# Design review: a minibinder against L-rhamnose mutarotase

The target was L-rhamnose mutarotase from Actinomycetes.

Target sequence, possibly one domain of the protein: MPRYCFSLQVRPDRMDEYVERHRAVWPEMLAALEETGWRNYSLFLREDGLLIGYVESDDLVAAQAAMAATEVNARWQADMAPYFTQLEGAPDEGNVPLREVFNLDDQITQLTSARSGVPDSLEGNL

Starting binder sequence: SVEMQKRMVLQAVEYFVRRGDYEGAAKVFEVNIENARRAGNRELYEFYRREYEKFLEELARRQ

Predicted structure:
Amino acid sequence: MPRYCFSLQVRPDRMDEYVERHRAVWPEMLAALEETGWRNYSLFLREDGLLIGYVESDDLVAAQAAMAATEVNARWQADMAPYFTQLEGAPDEGNVPLREVFNLDDQITQLTSARSGVPDSLEGNL
Amino acid sequence: SVEMQKRMVLQAVEYFVRRGDYEGAAKVFEVNIENARRAGNRELYEFYRREYEKFLEELARRQ
């Protein structure tokens, strides 16, 4: 399942409230995320308000579009909007995608695939 | 921000339009227009309503 990572800036003066709002996310919002294919979705917050999001999805663009069609997401996004500000030096408003530079499981899988890529006809005569 | 919300909604609409899912695109507009109305966010409401009118006009031209 493809991995995605992004960053946002939470207003430093509202971080404690932001954290409190995520202690028990609305059940309808949780259901919408699950139904639209968000998996292993985590938000990490640094003490200066830098927010790192990590999520797995088979098609994140499709998942985001499906979320945008839900009433619960529209309400949640409106409730959350006051907590965010633009990242200093960011070229655009909104989340900033981060490039993946390493994944252990991918590299282990590459090693295993290279070792097991020999056809059975070459191995099966054992 | 208001600009981030505008961009996210329009990106979702574009996703559905590119796939010929005009019901999905309309749903994105409708839920976000209604939420902006309920929240009293005039800027978002007027922006989404105007973009929805353009979408409906374009859809009508294709029929």

Every structure and binding effect described here was predicted by computation, and none was measured.

## Round 1: Lys27 to Ala

Basically, mutating binder Lys27 to Ala pushed predicted binding sharply downward from the starting design. Lys27, in the second helix, had rested against target Ala69, and without it the binder could not be placed reliably. The long hydrocarbon stem of lysine may have supplied packing beyond a methyl group's reach. The starting design remained the running best.

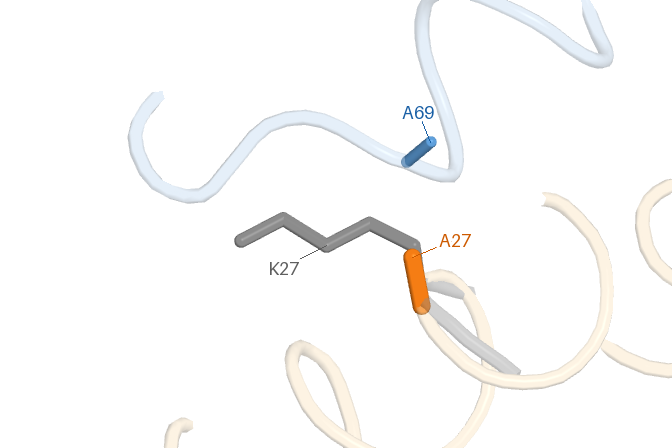
Lys27 to Ala, laid onto the earlier pose near target Ala69, with the old side chain gray, the new one orange and target residues blue. In every panel, a dashed line is a polar contact in that particular model; the text goes by what most predictions agree on, which may be fewer bonds.

## Round 2: Val31 to Arg

Flag on binder Val31 to Arg: a large predicted affinity loss. From the second helix, valine had packed against target Ala69, Thr70 and Glu71, whereas the variant had no dependable binding mode. Arginine was probably too long and polar for that spot, despite the acidic residue nearby. Val31 stayed.

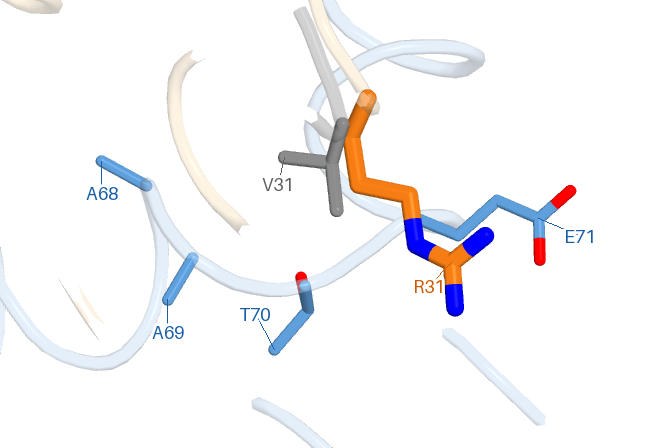
Val31 to Arg beside target Ala68, Ala69, Thr70 and Glu71.

## Round 3: Ser1 to Val

Next came binder Ser1 to Val, which was predicted to help binding. At the tip of the N-terminal loop, serine had hydrogen-bonded to target Glu93. Valine packed against target Ala81 and Phe84 instead, while binder Val31 lost its contact with target Thr70. Covering nonpolar surface apparently outweighed both losses, and the variant became the running best.

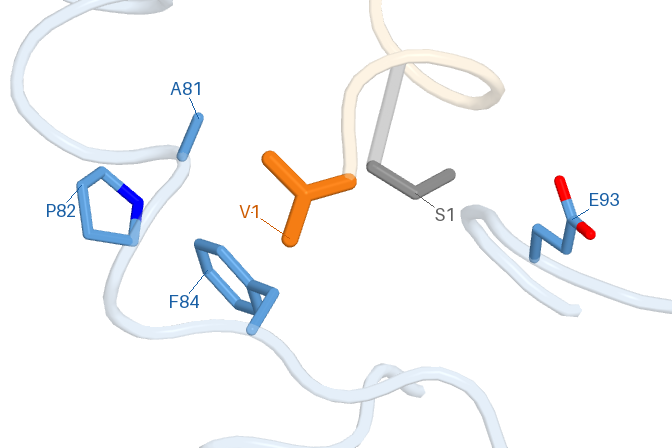
Ser1 to Val with target Ala81, Pro82, Phe84 and Glu93.

## Round 4: Phe16 to Val and Lys27 to Ser

All told, the binder with Phe16 to Val and Lys27 to Ser was predicted to bind far more weakly than the running best. Phe16, in the first helix, had leaned on target Ala65, while Lys27 by now only grazed target Ala69. Shortening both left the binder's position uncertain. Their effects could not be separated, and neither was kept.

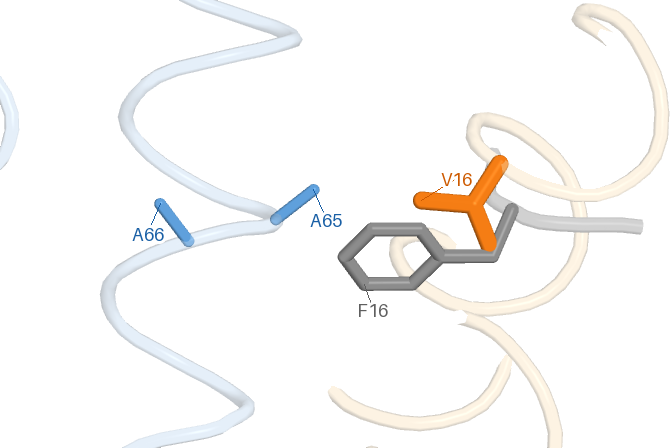
Phe16 to Val beside target Ala65 and Ala66.

## Round 5: Phe16 to Ser

On its own, binder Phe16 to Ser drove modelled binding steeply downward. The ring that had covered target Ala65 gave way to a small polar group, and no trustworthy complex emerged. This suggested a need for nonpolar bulk at the position, and Phe16 remained.

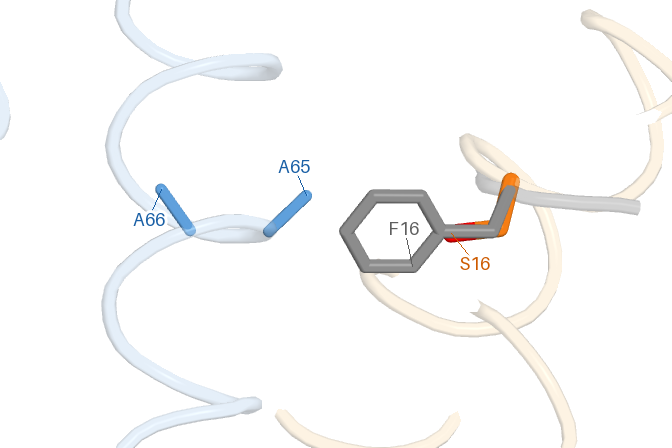
Phe16 to Ser beside target Ala65 and Ala66.

## Round 6: Ala39 to Trp

A note on binder Ala39 to Trp: a predicted loss of affinity. Alanine, in the second helix, had made no lasting contact with the target, and tryptophan only brushed target Arg75. The large ring may have found too little surface to cover in this pose. The running best was unchanged.

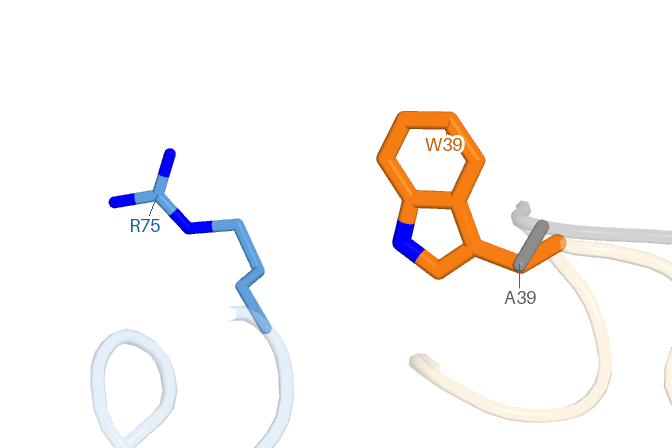
Ala39 to Trp near target Arg75.

## Round 7: Met4 to Leu

This round concerned binder Met4 to Leu, which hurt predicted binding. Methionine, in the N-terminal loop, had packed against target Gly94, but leucine scarcely reached it. Glycine exposes the backbone, which a flexible, unbranched side chain may follow more closely. Binder Val31 regained its contact with target Thr70, yet the mutation was dropped.

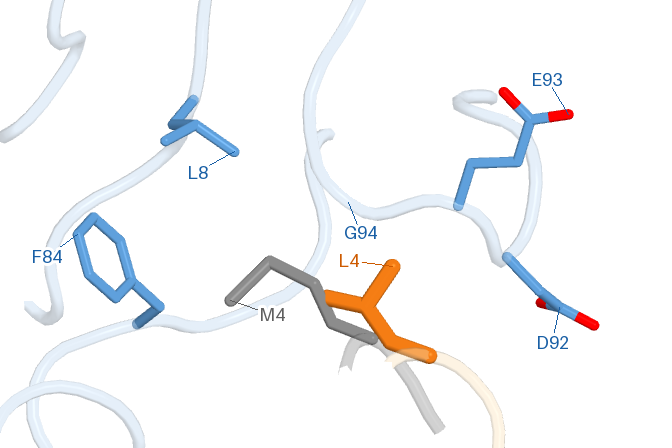
Met4 to Leu among target Leu8, Phe84, Asp92, Glu93 and Gly94.

## Round 8: Gln5 to Val and Asn32 to Phe

Taken together, binder Gln5 to Val and Asn32 to Phe gave much weaker computed binding. Gln5, in the loop, had only skimmed target Gln77, Ala78 and Ala81, whereas Asn32, in the second helix, had hydrogen-bonded to the backbone of target Ala68. The variant had no convincing placement and was discarded. Phenylalanine's side chain cannot make that bond, a plausible cause that the pair did not isolate.

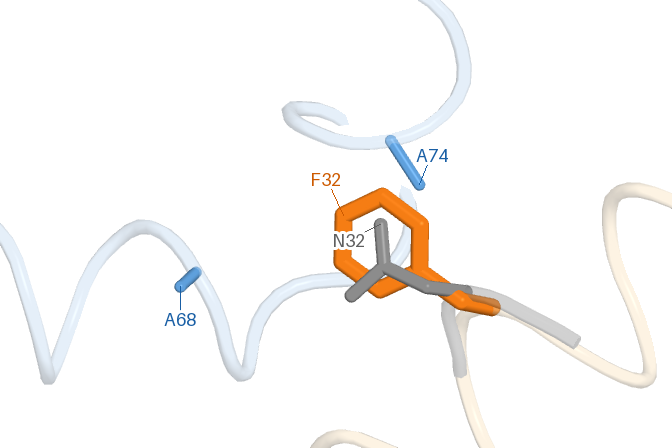
Asn32 to Phe with target Ala68 and Ala74.

## Round 9: Met4 to Lys

In short, binder Met4 to Lys moved predicted binding downward. Packing against target Gly94 gave way to glancing contacts with target Asp92, Gly94 and Asn95. Lysine seemed to bring a charge without forming a firm salt bridge to the aspartate, and the running best kept Met4.

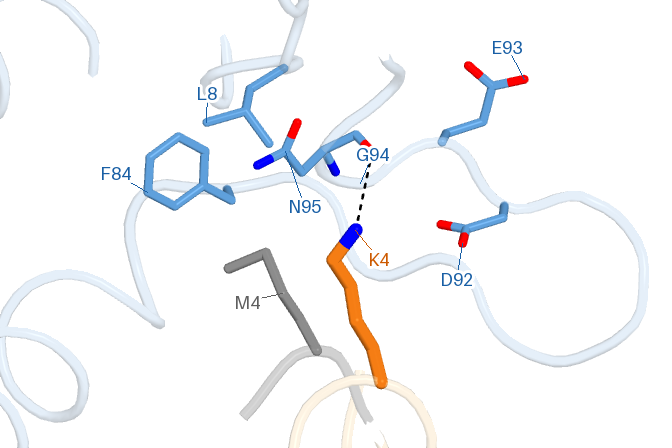
Met4 to Lys among target Leu8, Phe84, Asp92, Glu93, Gly94 and Asn95.

## Round 10: Val31 to Ala

Flag on binder Val31 to Ala: a steep fall in expected affinity. In the running best, valine sat against target Ala69, and trimming it left the complex poorly defined. With both alanine and arginine faring badly, the position appeared to favor a medium-sized nonpolar side chain. Valine was retained.

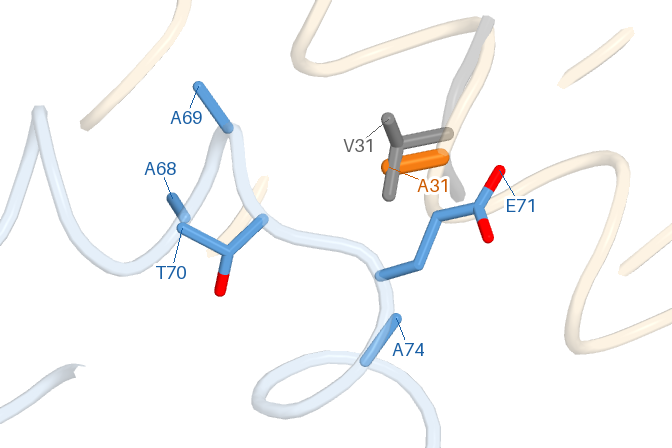
Val31 to Ala beside target Ala68, Ala69, Thr70, Glu71 and Ala74.

## Round 11: Met8 to Val

Then came binder Met8 to Val, which weakened modelled binding. Methionine, in the first helix, had lightly touched target Gln77, and valine held no steady contact. So faint a contact explained little, although valine's lower preference for helices may have contributed. The mutation was not carried forward.

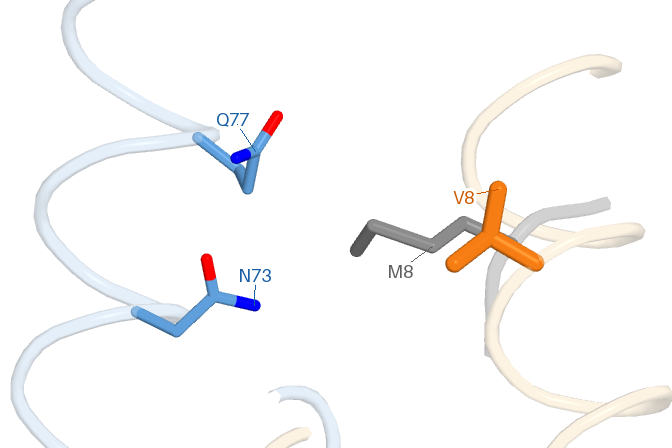
Met8 to Val near target Asn73 and Gln77.

## Round 12: Met4 to Tyr

All told, the binder with Met4 to Tyr was predicted to bind more weakly than the running best. Tyrosine preserved the packing against target Gly94, and binder Val31 recovered target Thr70, so the contacts did not account for the loss. Methionine stayed, having outperformed branched, charged and aromatic replacements.

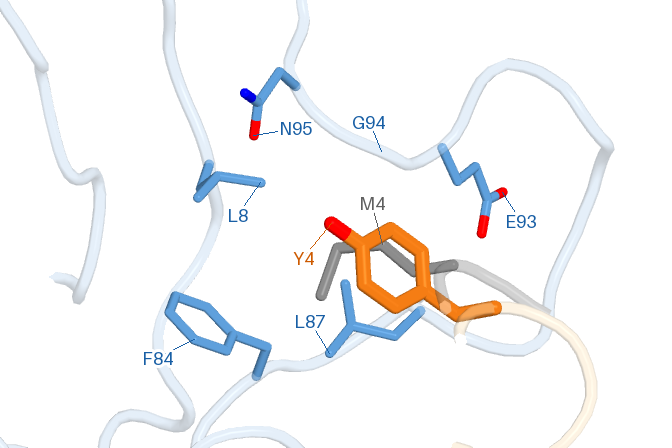
Met4 to Tyr among target Leu8, Phe84, Leu87, Glu93, Gly94 and Asn95.

## Round 13: Gln5 to Arg and Asn32 to Asp

Basically, binder Gln5 to Arg with Asn32 to Asp sent predicted binding far downward. Gln5 had made only light contacts, while Asn32 had bonded to the backbone of target Ala68. The variant yielded no reliable pose and was set aside. Charged aspartate cannot donate a hydrogen bond as asparagine can, which may have mattered, though the arginine could also have been responsible.

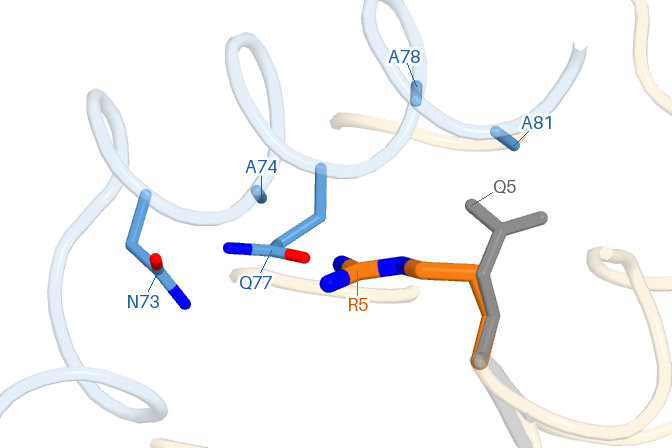
Gln5 to Arg, laid onto the earlier pose near target Asn73, Ala74, Gln77, Ala78 and Ala81.

## Round 14: Met8 to Ser and Phe16 to Leu

A note on binder Met8 to Ser with Phe16 to Leu: lower computed affinity. Serine lost methionine's light touch on target Gln77, while leucine still packed against target Ala65. The setback was smaller than in the variants carrying Val16 or Ser16, consistent with leucine partly replacing the ring's bulk. Neither mutation could be blamed alone, and neither was kept.

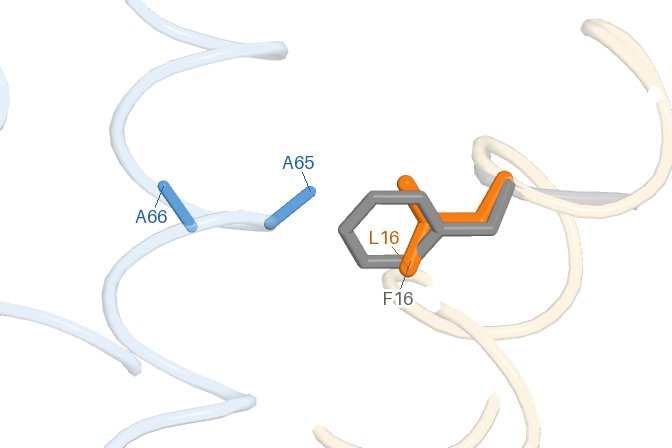
Phe16 to Leu beside target Ala65 and Ala66.

## Round 15: Tyr15 to Ile and Val28 to Ile

This round paired binder Tyr15 to Ile with Val28 to Ile, and predicted binding suffered badly. Tyr15, in the first helix, had spanned target Val61, Ala62 and Ala65, and Val28, in the second, had fitted against target Ala68 and Ala69. The variant could not be positioned with confidence. Lost aromatic coverage, crowding at position 28 or both could have been the cause. The running best stood.

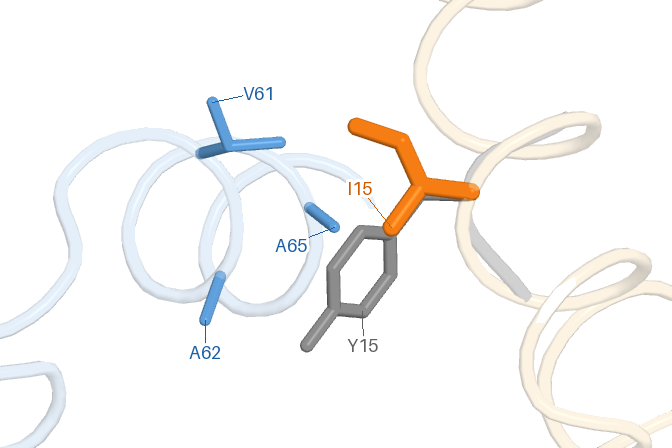
Tyr15 to Ile, laid onto the earlier pose beside target Val61, Ala62 and Ala65.

## Round 16: Gln5 to Asn and Ala39 to Trp

Overall, the binder with Gln5 to Asn and Ala39 to Trp was predicted to bind more strongly, and it became the running best. Position 5 traded faint contacts with target Gln77, Ala78 and Ala81 for a faint one with target Gly94, and Trp39 grazed target Ala78.

The pose also shifted. Binder Val1 left target Ala81, packed against target Met29 and Leu33, and hydrogen-bonded through its backbone to target His22, while binder Met4 lost its packing on target Gly94. The gain plausibly came from this reseating of the N-terminus. Trp39 alone had been unfavorable in round 6, so Asn5 mattered, either by itself or in combination with it.

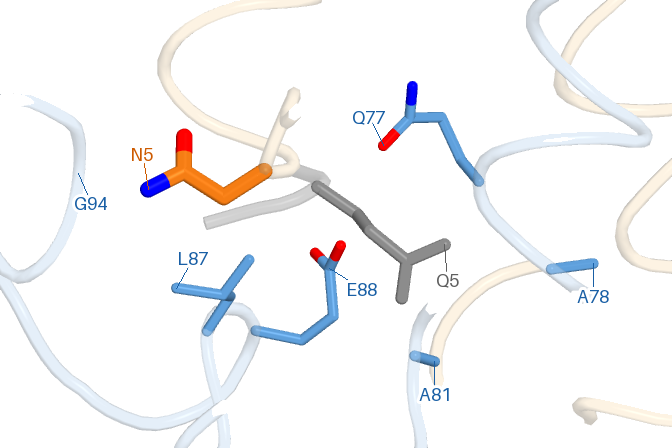
Gln5 to Asn with target Gln77, Ala78, Ala81, Leu87, Glu88 and Gly94.

## Round 17: Asn35 to Ala

In short, binder Asn35 to Ala pushed predicted binding upward. Asparagine, in the second helix, had packed against target Ala74 and hydrogen-bonded to its backbone. Alanine gave up the bond but kept the packing, and binder Val31 now reached the same target residue. A small, helix-favoring side chain may have let the helix settle closer. The mutation was kept.

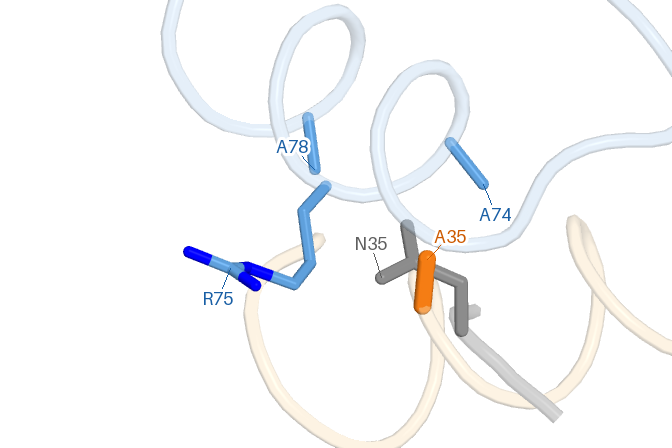
Asn35 to Ala beside target Ala74, Arg75 and Ala78.

## The final design

The best design overall came from round 17 and carried Ser1 to Val, Gln5 to Asn, Asn35 to Ala and Ala39 to Trp. It was predicted to bind far better than the start, with a confidently modelled interface.

Final binder sequence: VVEMNKRMVLQAVEYFVRRGDYEGAAKVFEVNIEAARRWGNRELYEFYRREYEKFLEELARRQ

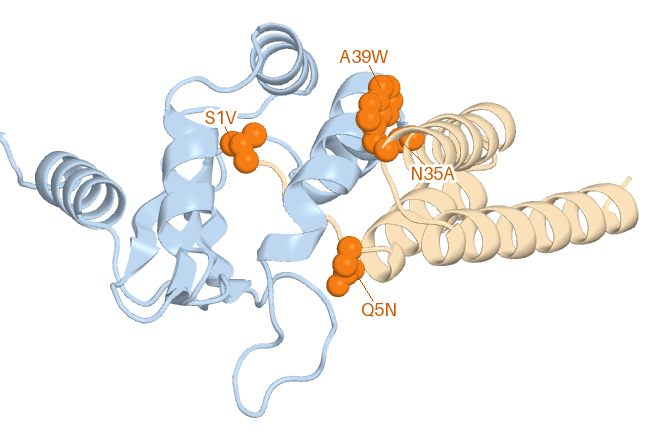
The whole final complex, with the target pale blue, the binder pale orange and side chains that differ from the start as orange spheres.

## What the target wanted from a binder

The predictions favored close nonpolar packing along the target's alanine-rich surface. Binder Ala12, Tyr15 and Phe16 gathered around target Ala65, binder Lys27, Val28 and Val31 around target Ala69, and binder Val31 and Ala35 against target Ala74. The preferred side chains were aromatic at 16, long at 27, medium-sized and nonpolar at 31, and small at 35. Tyr15, Val28 and the hydrogen bond from Asn32 to the backbone of target Ala68 also looked worth preserving, though they were mutated only in pairs.

The binder's N-terminus formed a second anchor, where a nonpolar first residue was favored. In the final model, Val1 packed against target Met29, Leu33, Tyr41 and Trp76, and its backbone bonded to target His22 and Tyr41. Binder Val2 met target Met29, Leu33 and Trp38, and binder Glu3 lay against target Leu8 and Phe84. The backbones of binder Val2 and Met4 bonded to target Gln77, and binder Arg7 to the backbone of target Asp92.

The predictions argued against shrinking binder positions 8, 16, 27 or 31, placing arginine at 31, or replacing Met4 with leucine, lysine or tyrosine, although all of these were tested before the pose shifted. Binder Trp39, which ended up against target Arg75, was favored only alongside Asn5.